The target was a carboxypeptidase regulatory-like domain-containing protein from Planctomycetota.

Target sequence: MWPVVLCGLLLAAMSGCGQAPAGDAPDGKLVSVKGQALFLDKPIPKATVTFHPLAVADNKAKTPFAVVKEDGTFLLTTYRPEDGAPAGEYSVTVSWFKPAKGTSADDGIGEELLPAKYQRPESSGLKVTVKADSSEAVVLKLTR

Starting minibinder: DDDDDLEEFKDYMRDRAKNFRDAYRRARGGSGDDDDDDLREMERFIRYNMKNMLRNFRARKKA

Predicted complex (target, then binder):
């Protein structure tokens, strides 16, 4: 009879361990950001989309990014896969490399397929506002 | 100081390289197997993106 009571007390002591805080908690609140990227009305799969914060000359600022899927859609990543982005205003850059395949595997990074203006935040002309309560779907229509 | 800012940025770049690799694989449309050519192309894209991030970091720091 007595051994059963002791087992109950031991279980309660084990459950008293405090919850460790998440050491990987992100800065501030992230807003889910989805979008679509097109070049000449065609999806650009495997292109890289980068959001550069406009408001702060902070060299520690994170730059949310995405890799465009086969259907032309993307979801932004800041800290963890597809976790979104902080609210704010961004200049968007896009890079789309033609991958070098087996026949010419040199040490180059491949050919940029998009106009040069889209690779620099100051020249891309792509501005997106991420709103704190929710974000509209982003449509990036790239032209020559 | 400046060294602390750079080290903190390098940590972010390492995490971003992991997340980029994951996002690139998701963009392939669900083929889970990587061959050596696909891995080399993915590493080239990562290196290019890392160089651009470092260049932008240095430009913002001087501004």

None of these binders was made or assayed; all structures and binding effects are computed predictions.

The binder mutation Y48E was examined first. Predicted binding was greatly diminished by it. Tyr48, in binder helix 2, had lain against target Phe97 and Ile109, whereas the mutant could not be placed reliably. A charged carboxylate is presumably a poor substitute for a ring on this nonpolar patch.

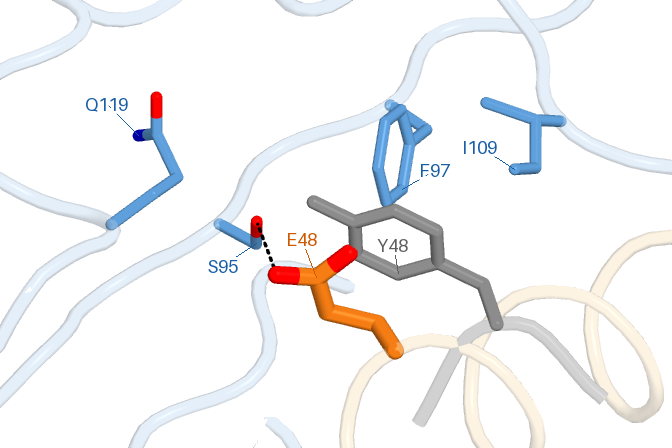
Y48E near target Phe97 and Ile109, with the old side chain gray, the new one orange and target residues blue. Dashes in these pictures mark polar contacts in a single prediction; some don't hold up in repeat predictions, and the text doesn't count them.

In the D5E/R16V mutant, predicted recognition of the target was far poorer than in the parent sequence. In helix 1, Asp5 had formed a salt bridge with target Lys60, while Arg16 had hydrogen-bonded to target Thr63 and covered Phe65. No dependable pose remained. Glutamate keeps the charge of aspartate, so the short, nonpolar valine was the likelier cause.

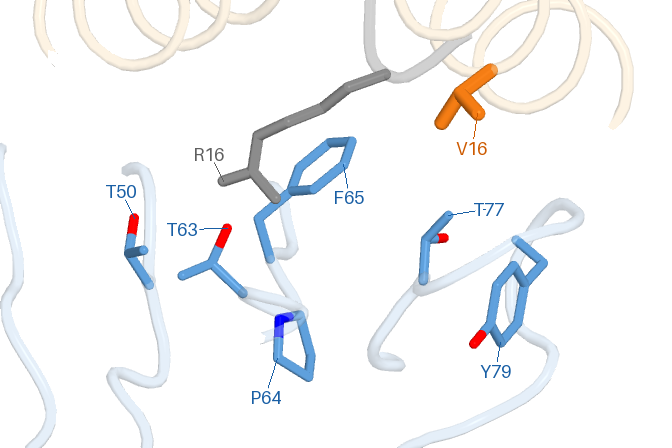
R16V beside target Thr50, Thr63 and Phe65.

Carrying R44K/N56L, the binder was expected to be much weaker than the parent sequence. In helix 2, Arg44 had touched target Ile109 and hydrogen-bonded to the Gly108 backbone; Asn56 had only grazed target His52. The mutant's placement was uncertain, and neither mutation could be blamed individually.

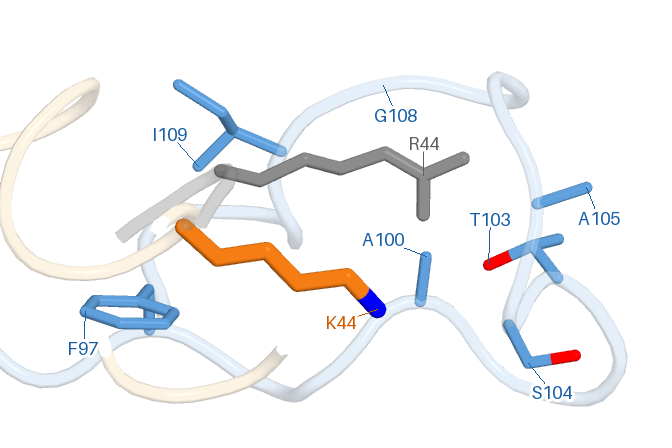
R44K near target Gly108 and Ile109.

R44Q was then examined alone. Predicted binding was enhanced, and this mutant became the parent sequence. Gln44 kept the contact with target Ile109, added Phe97 and Ala100, and hydrogen-bonded to the backbone of Ala100 instead of Gly108. A shorter, neutral amide apparently suited this loop. Binder Asp5 lost its salt bridge to target Lys60, suggesting that this pairing was dispensable.

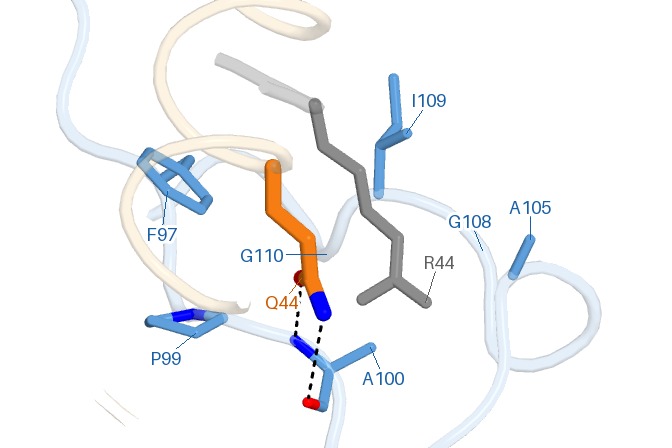
R44Q among target Phe97, Ala100, Gly108 and Ile109.

In the R16V/R40H mutant, modelled recognition fell far below that of the parent sequence. Arg16 and Arg40 had hydrogen-bonded to the target backbone at Thr63 and Gly102, respectively, and no reliable complex emerged without them. The recurrence of R16V in a severe loss pointed to Arg16, although it was never changed alone.

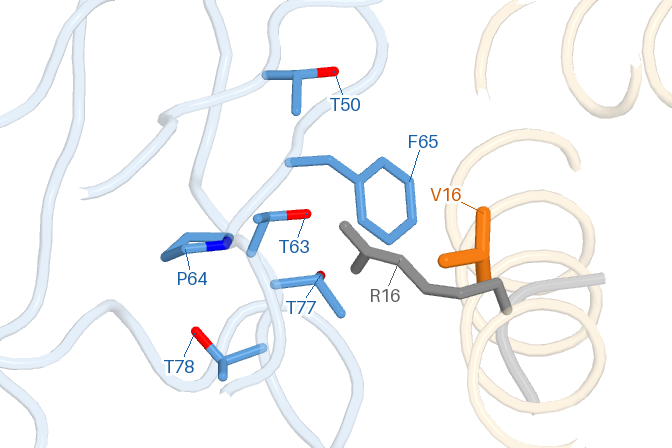
R16V near target Thr63 and Phe65, with the mutant laid onto the earlier design's pose.

With R26Y, the binder was predicted to be weaker than the parent sequence. Arg26, in helix 1, had lightly touched target Pro81 and Glu82, and Tyr26 merely brushed Lys69 and Glu82. These marginal contacts explained little, though binder Gln44 and Tyr48 also lost contact with target Ala100 and Ile109, respectively.

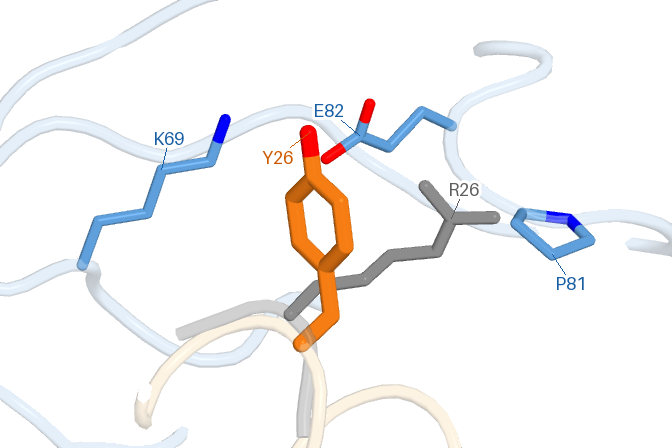
R26Y near target Lys69, Pro81 and Glu82.

D22E/N49D was examined next. Predicted binding improved, and both mutations entered the parent sequence. In helix 1, the longer Glu22 rested against target Pro81, which Asp22 had scarcely reached. In helix 2, Asp49 gave up the hydrogen bond from Asn49 to target Thr48. Binder Phe20 gained contact with Thr48, and Arg16 bonded to target Thr50. The benefit may have come from this resettling, but could not be assigned to either mutation.

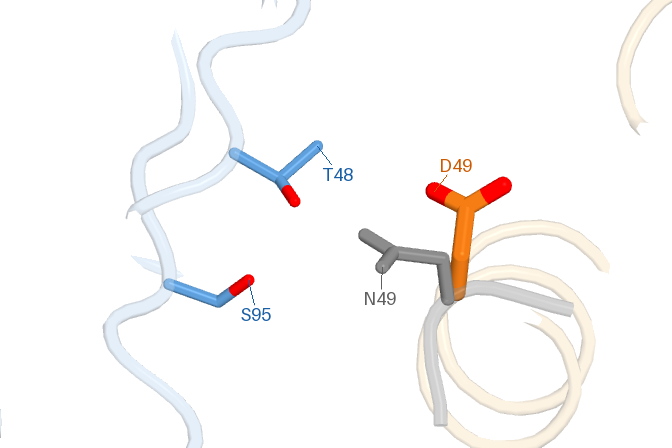
N49D beside target Thr48 and Ser95.

In the N19L/F45M mutant, predicted recognition surpassed that of the parent sequence, and both mutations were retained. Leu19, in helix 1, lacked the hydrogen bond from Asn19 to the target Tyr79 backbone, but extended its contacts from target Phe65 and Thr77 to Tyr79, Arg80 and Pro81. Met45, in helix 2, touched only target Lys46, whereas Phe45 had also reached Phe97 and Pro99. Better nonpolar filling by leucine plausibly contributed.

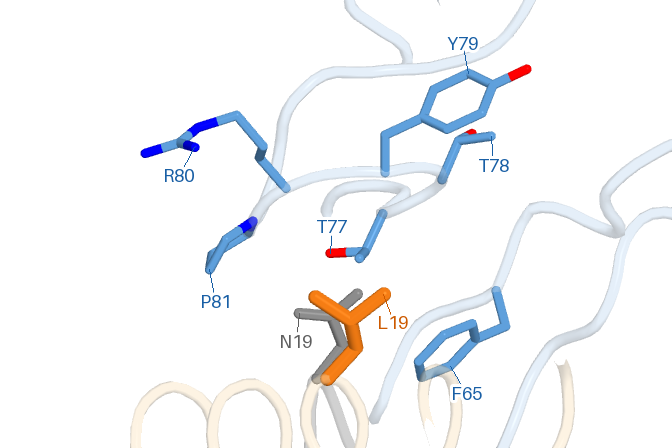
N19L among target Phe65, Thr77, Tyr79, Arg80 and Pro81.

Carrying M45F/N56Q, the binder was expected to be weaker than the parent sequence. Phe45 recovered target Phe97 and Pro99, and Gln56 touched target Pro121 as Asn56 had. However, binder Arg16 and Arg55 lost hydrogen bonds to target Thr50 and the Gln119 backbone, respectively. The added local contact may have come at the expense of the wider fit.

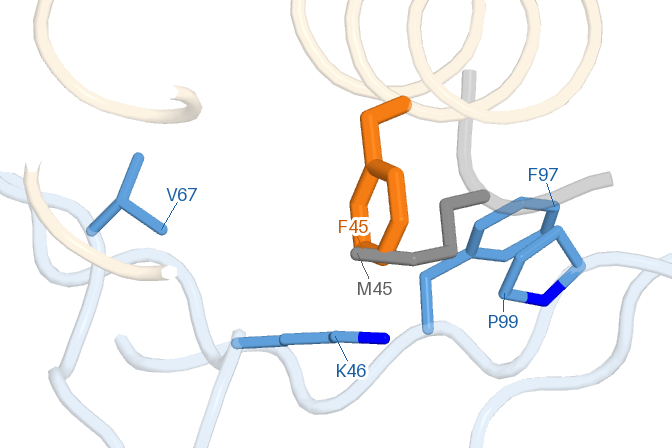
M45F near target Lys46, Phe97 and Pro99.

When D49Q/N56Q was examined, predicted binding was sharply diminished. Asp49 had only skimmed target Thr48 and Thr50; Gln49 pressed against Thr48 and hydrogen-bonded to target Ser95, while Gln56 loosened from Pro121. Binder Arg16 lost its bonds to the side chains of target Thr50 and Thr63, suggesting that the longer residues disturbed the seating of helix 1.

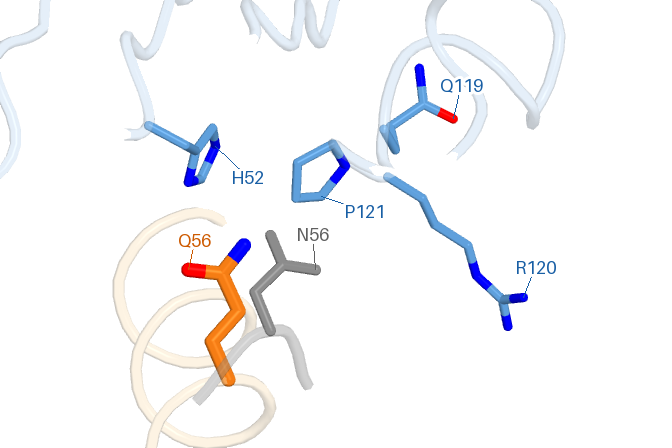
N56Q near target His52 and Pro121.

In the M45F/D49Q mutant, modelled recognition was far poorer than in the parent sequence. Phe45 met target Val67 rather than Lys46, and Gln49 hydrogen-bonded to target Thr48 and Ser95. Arg16 again lost the target Thr50 and Thr63 side chains, and binder Tyr12 lost that of Thr63. Both D49Q mutants fared worse than M45F/N56Q, implicating glutamine at position 49 despite its new bonds.

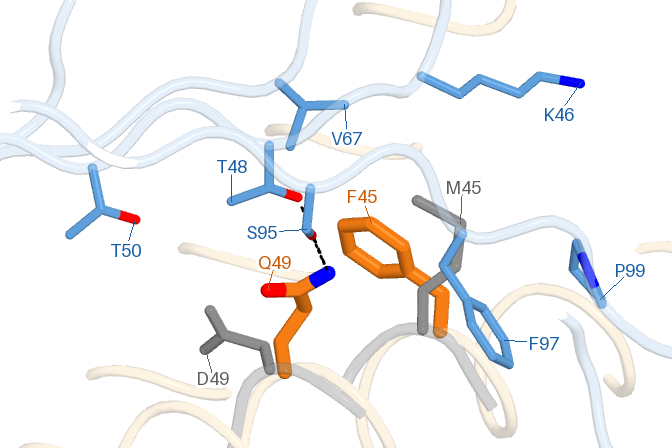
M45F and D49Q near target Lys46, Thr48, Val67 and Ser95.

With Y24F/A27T, the binder was predicted to be weaker than the parent sequence. Both helix 1 positions kept their target partners: Lys46 for residue 24, and Val67 and Lys69 for residue 27. Binder Arg55 lost its bond to the target Gln119 backbone, but the local contacts did not explain the decline. Threonine's lower helix propensity may have played a part.

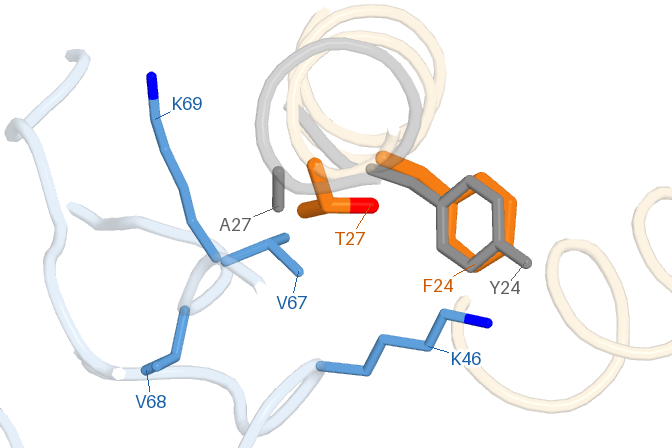
Y24F and A27T near target Lys46, Val67 and Lys69.

R26D/Y48H was also examined. Predicted binding was essentially unaffected, and the parent sequence was kept. Asp26 replaced a salt bridge to target Glu82 with a like-charge approach. His48, like Tyr48, lay against target Phe97 and hydrogen-bonded to Glu112, and it added a bond to Ser95. A polar ring thus seemed acceptable there, although opposing effects of the two mutations could have cancelled.

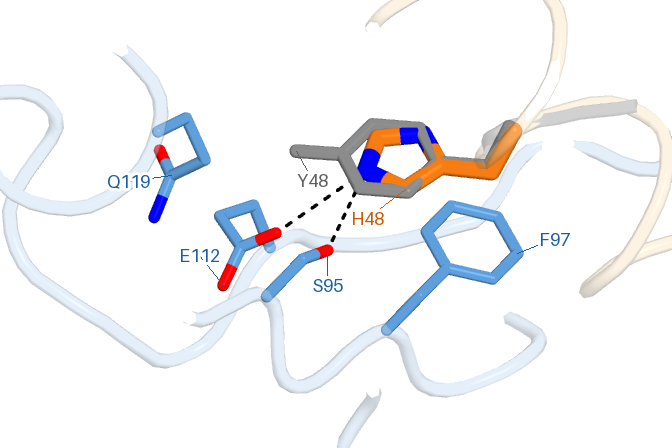
Y48H among target Ser95, Phe97 and Glu112.

In the F20R/E22A mutant, predicted recognition was poorer than in the parent sequence. Phe20, in helix 1, had covered target Thr48, Phe65 and Val67, of which Arg20 kept only Phe65. Ala22 no longer reached target Pro81, and Arg16 lost its threonine side-chain bonds. A charged residue probably suited this largely nonpolar surface poorly, though the shortening at position 22 may also have mattered.

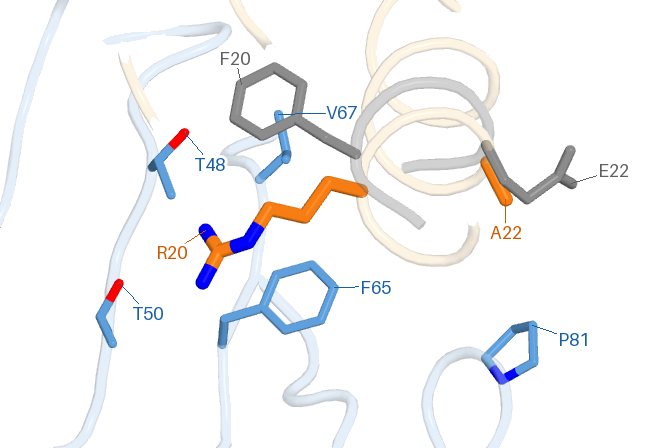
F20R and E22A near target Thr48, Phe65, Val67 and Pro81.

Carrying Y12F/Y48R, the binder was expected to be weaker than the parent sequence. Without the hydroxyl, Phe12 in helix 1 lost the hydrogen bonds to target Thr63 and the contact with Lys62. Arg48 stayed on target Phe97 but bonded to the Gly110 backbone instead of Glu112. Either change could have been responsible.

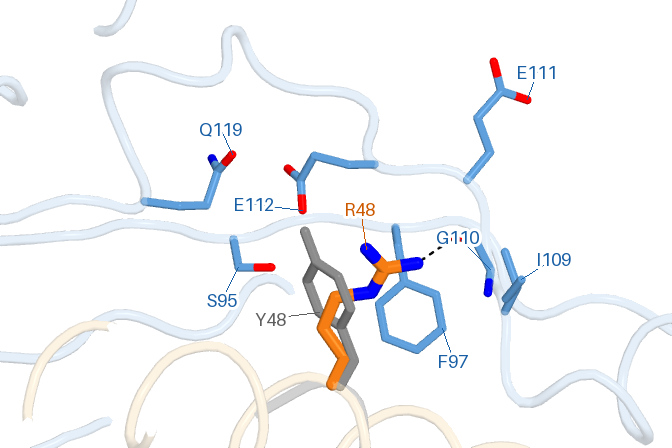
Y48R near target Phe97, Gly110 and Glu112.

E41I was examined singly. Predicted binding was diminished by it. Ile41, in helix 2, still touched target Pro99 but could not form the salt bridge that Glu41 had made with Lys46. Binder Tyr12 and Arg16 also lost hydrogen bonds to the target threonines, so the charge pair may have helped to position the whole binder.

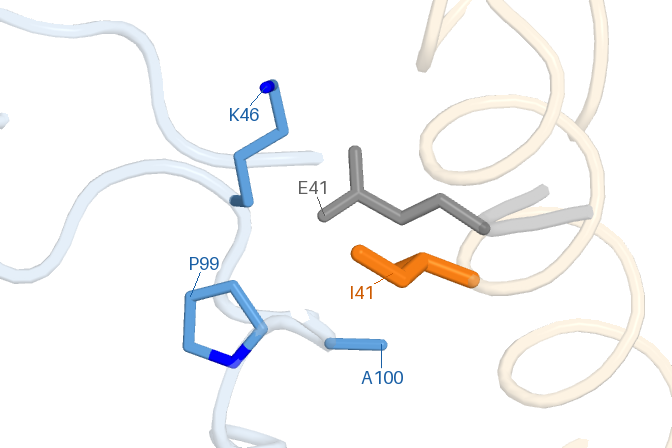
E41I beside target Lys46 and Pro99.

In the E8G/F20E mutant, modelled recognition was poorer than in the parent sequence. Glu8 had only grazed target Lys60, and Gly8 made no lasting contact. Glu20 retained target Phe65 but lost Thr48 and Val67, and the salt bridge from binder Glu41 to target Lys46 disappeared. Both charges at position 20 had therefore accompanied a decline, although glycine may also have destabilized helix 1.

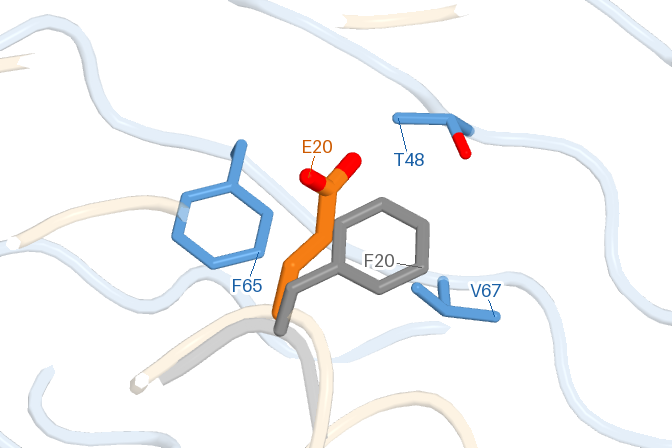
F20E near target Thr48, Phe65 and Val67.

The best design carried N19L/D22E/R44Q/F45M/N49D. It had a confidently modelled interface and was predicted to bind far better than the starting minibinder.

Final sequence: DDDDDLEEFKDYMRDRAKLFREAYRRARGGSGDDDDDDLREMEQMIRYDMKNMLRNFRARKKA

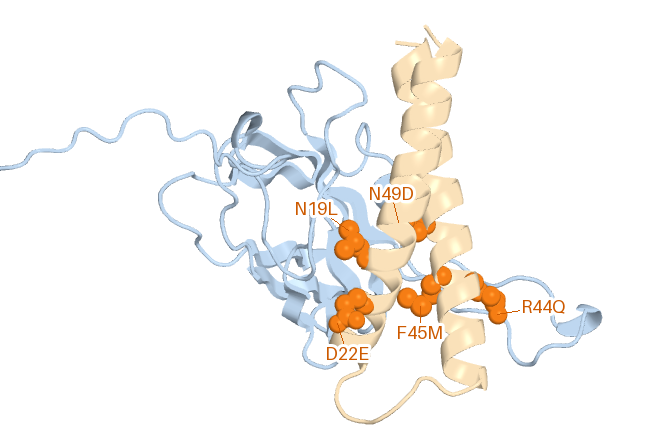
The final complex, with the target pale blue, the binder pale orange and side chains that differ from the start shown as orange spheres.

Overall, the predictions favored a nonpolar center on binder helix 1, with Leu19 and Phe20 covering the target surface around Phe65, Val67 and Thr77, and Glu22 reaching Pro81. Beside it, they favored the hydrogen-bonding side chains of Tyr12 and Arg16 at target Thr63 and Thr50. On helix 2, they favored an acid at position 41 for target Lys46, a neutral amide at 44 for the Ala100 backbone, and a polar ring at 48 between Phe97 and Glu112. Methionine at 45 and a short side chain at 49 appeared preferable to larger residues that made more contacts.

The clearest changes to avoid were glutamate at 48, isoleucine at 41 and tyrosine at 26, each examined alone. Paired mutations also argued against valine at 16, a charge at 20 and glutamine at 49. New local contacts generally did not compensate when the hydrogen bonds of Arg16 were lost.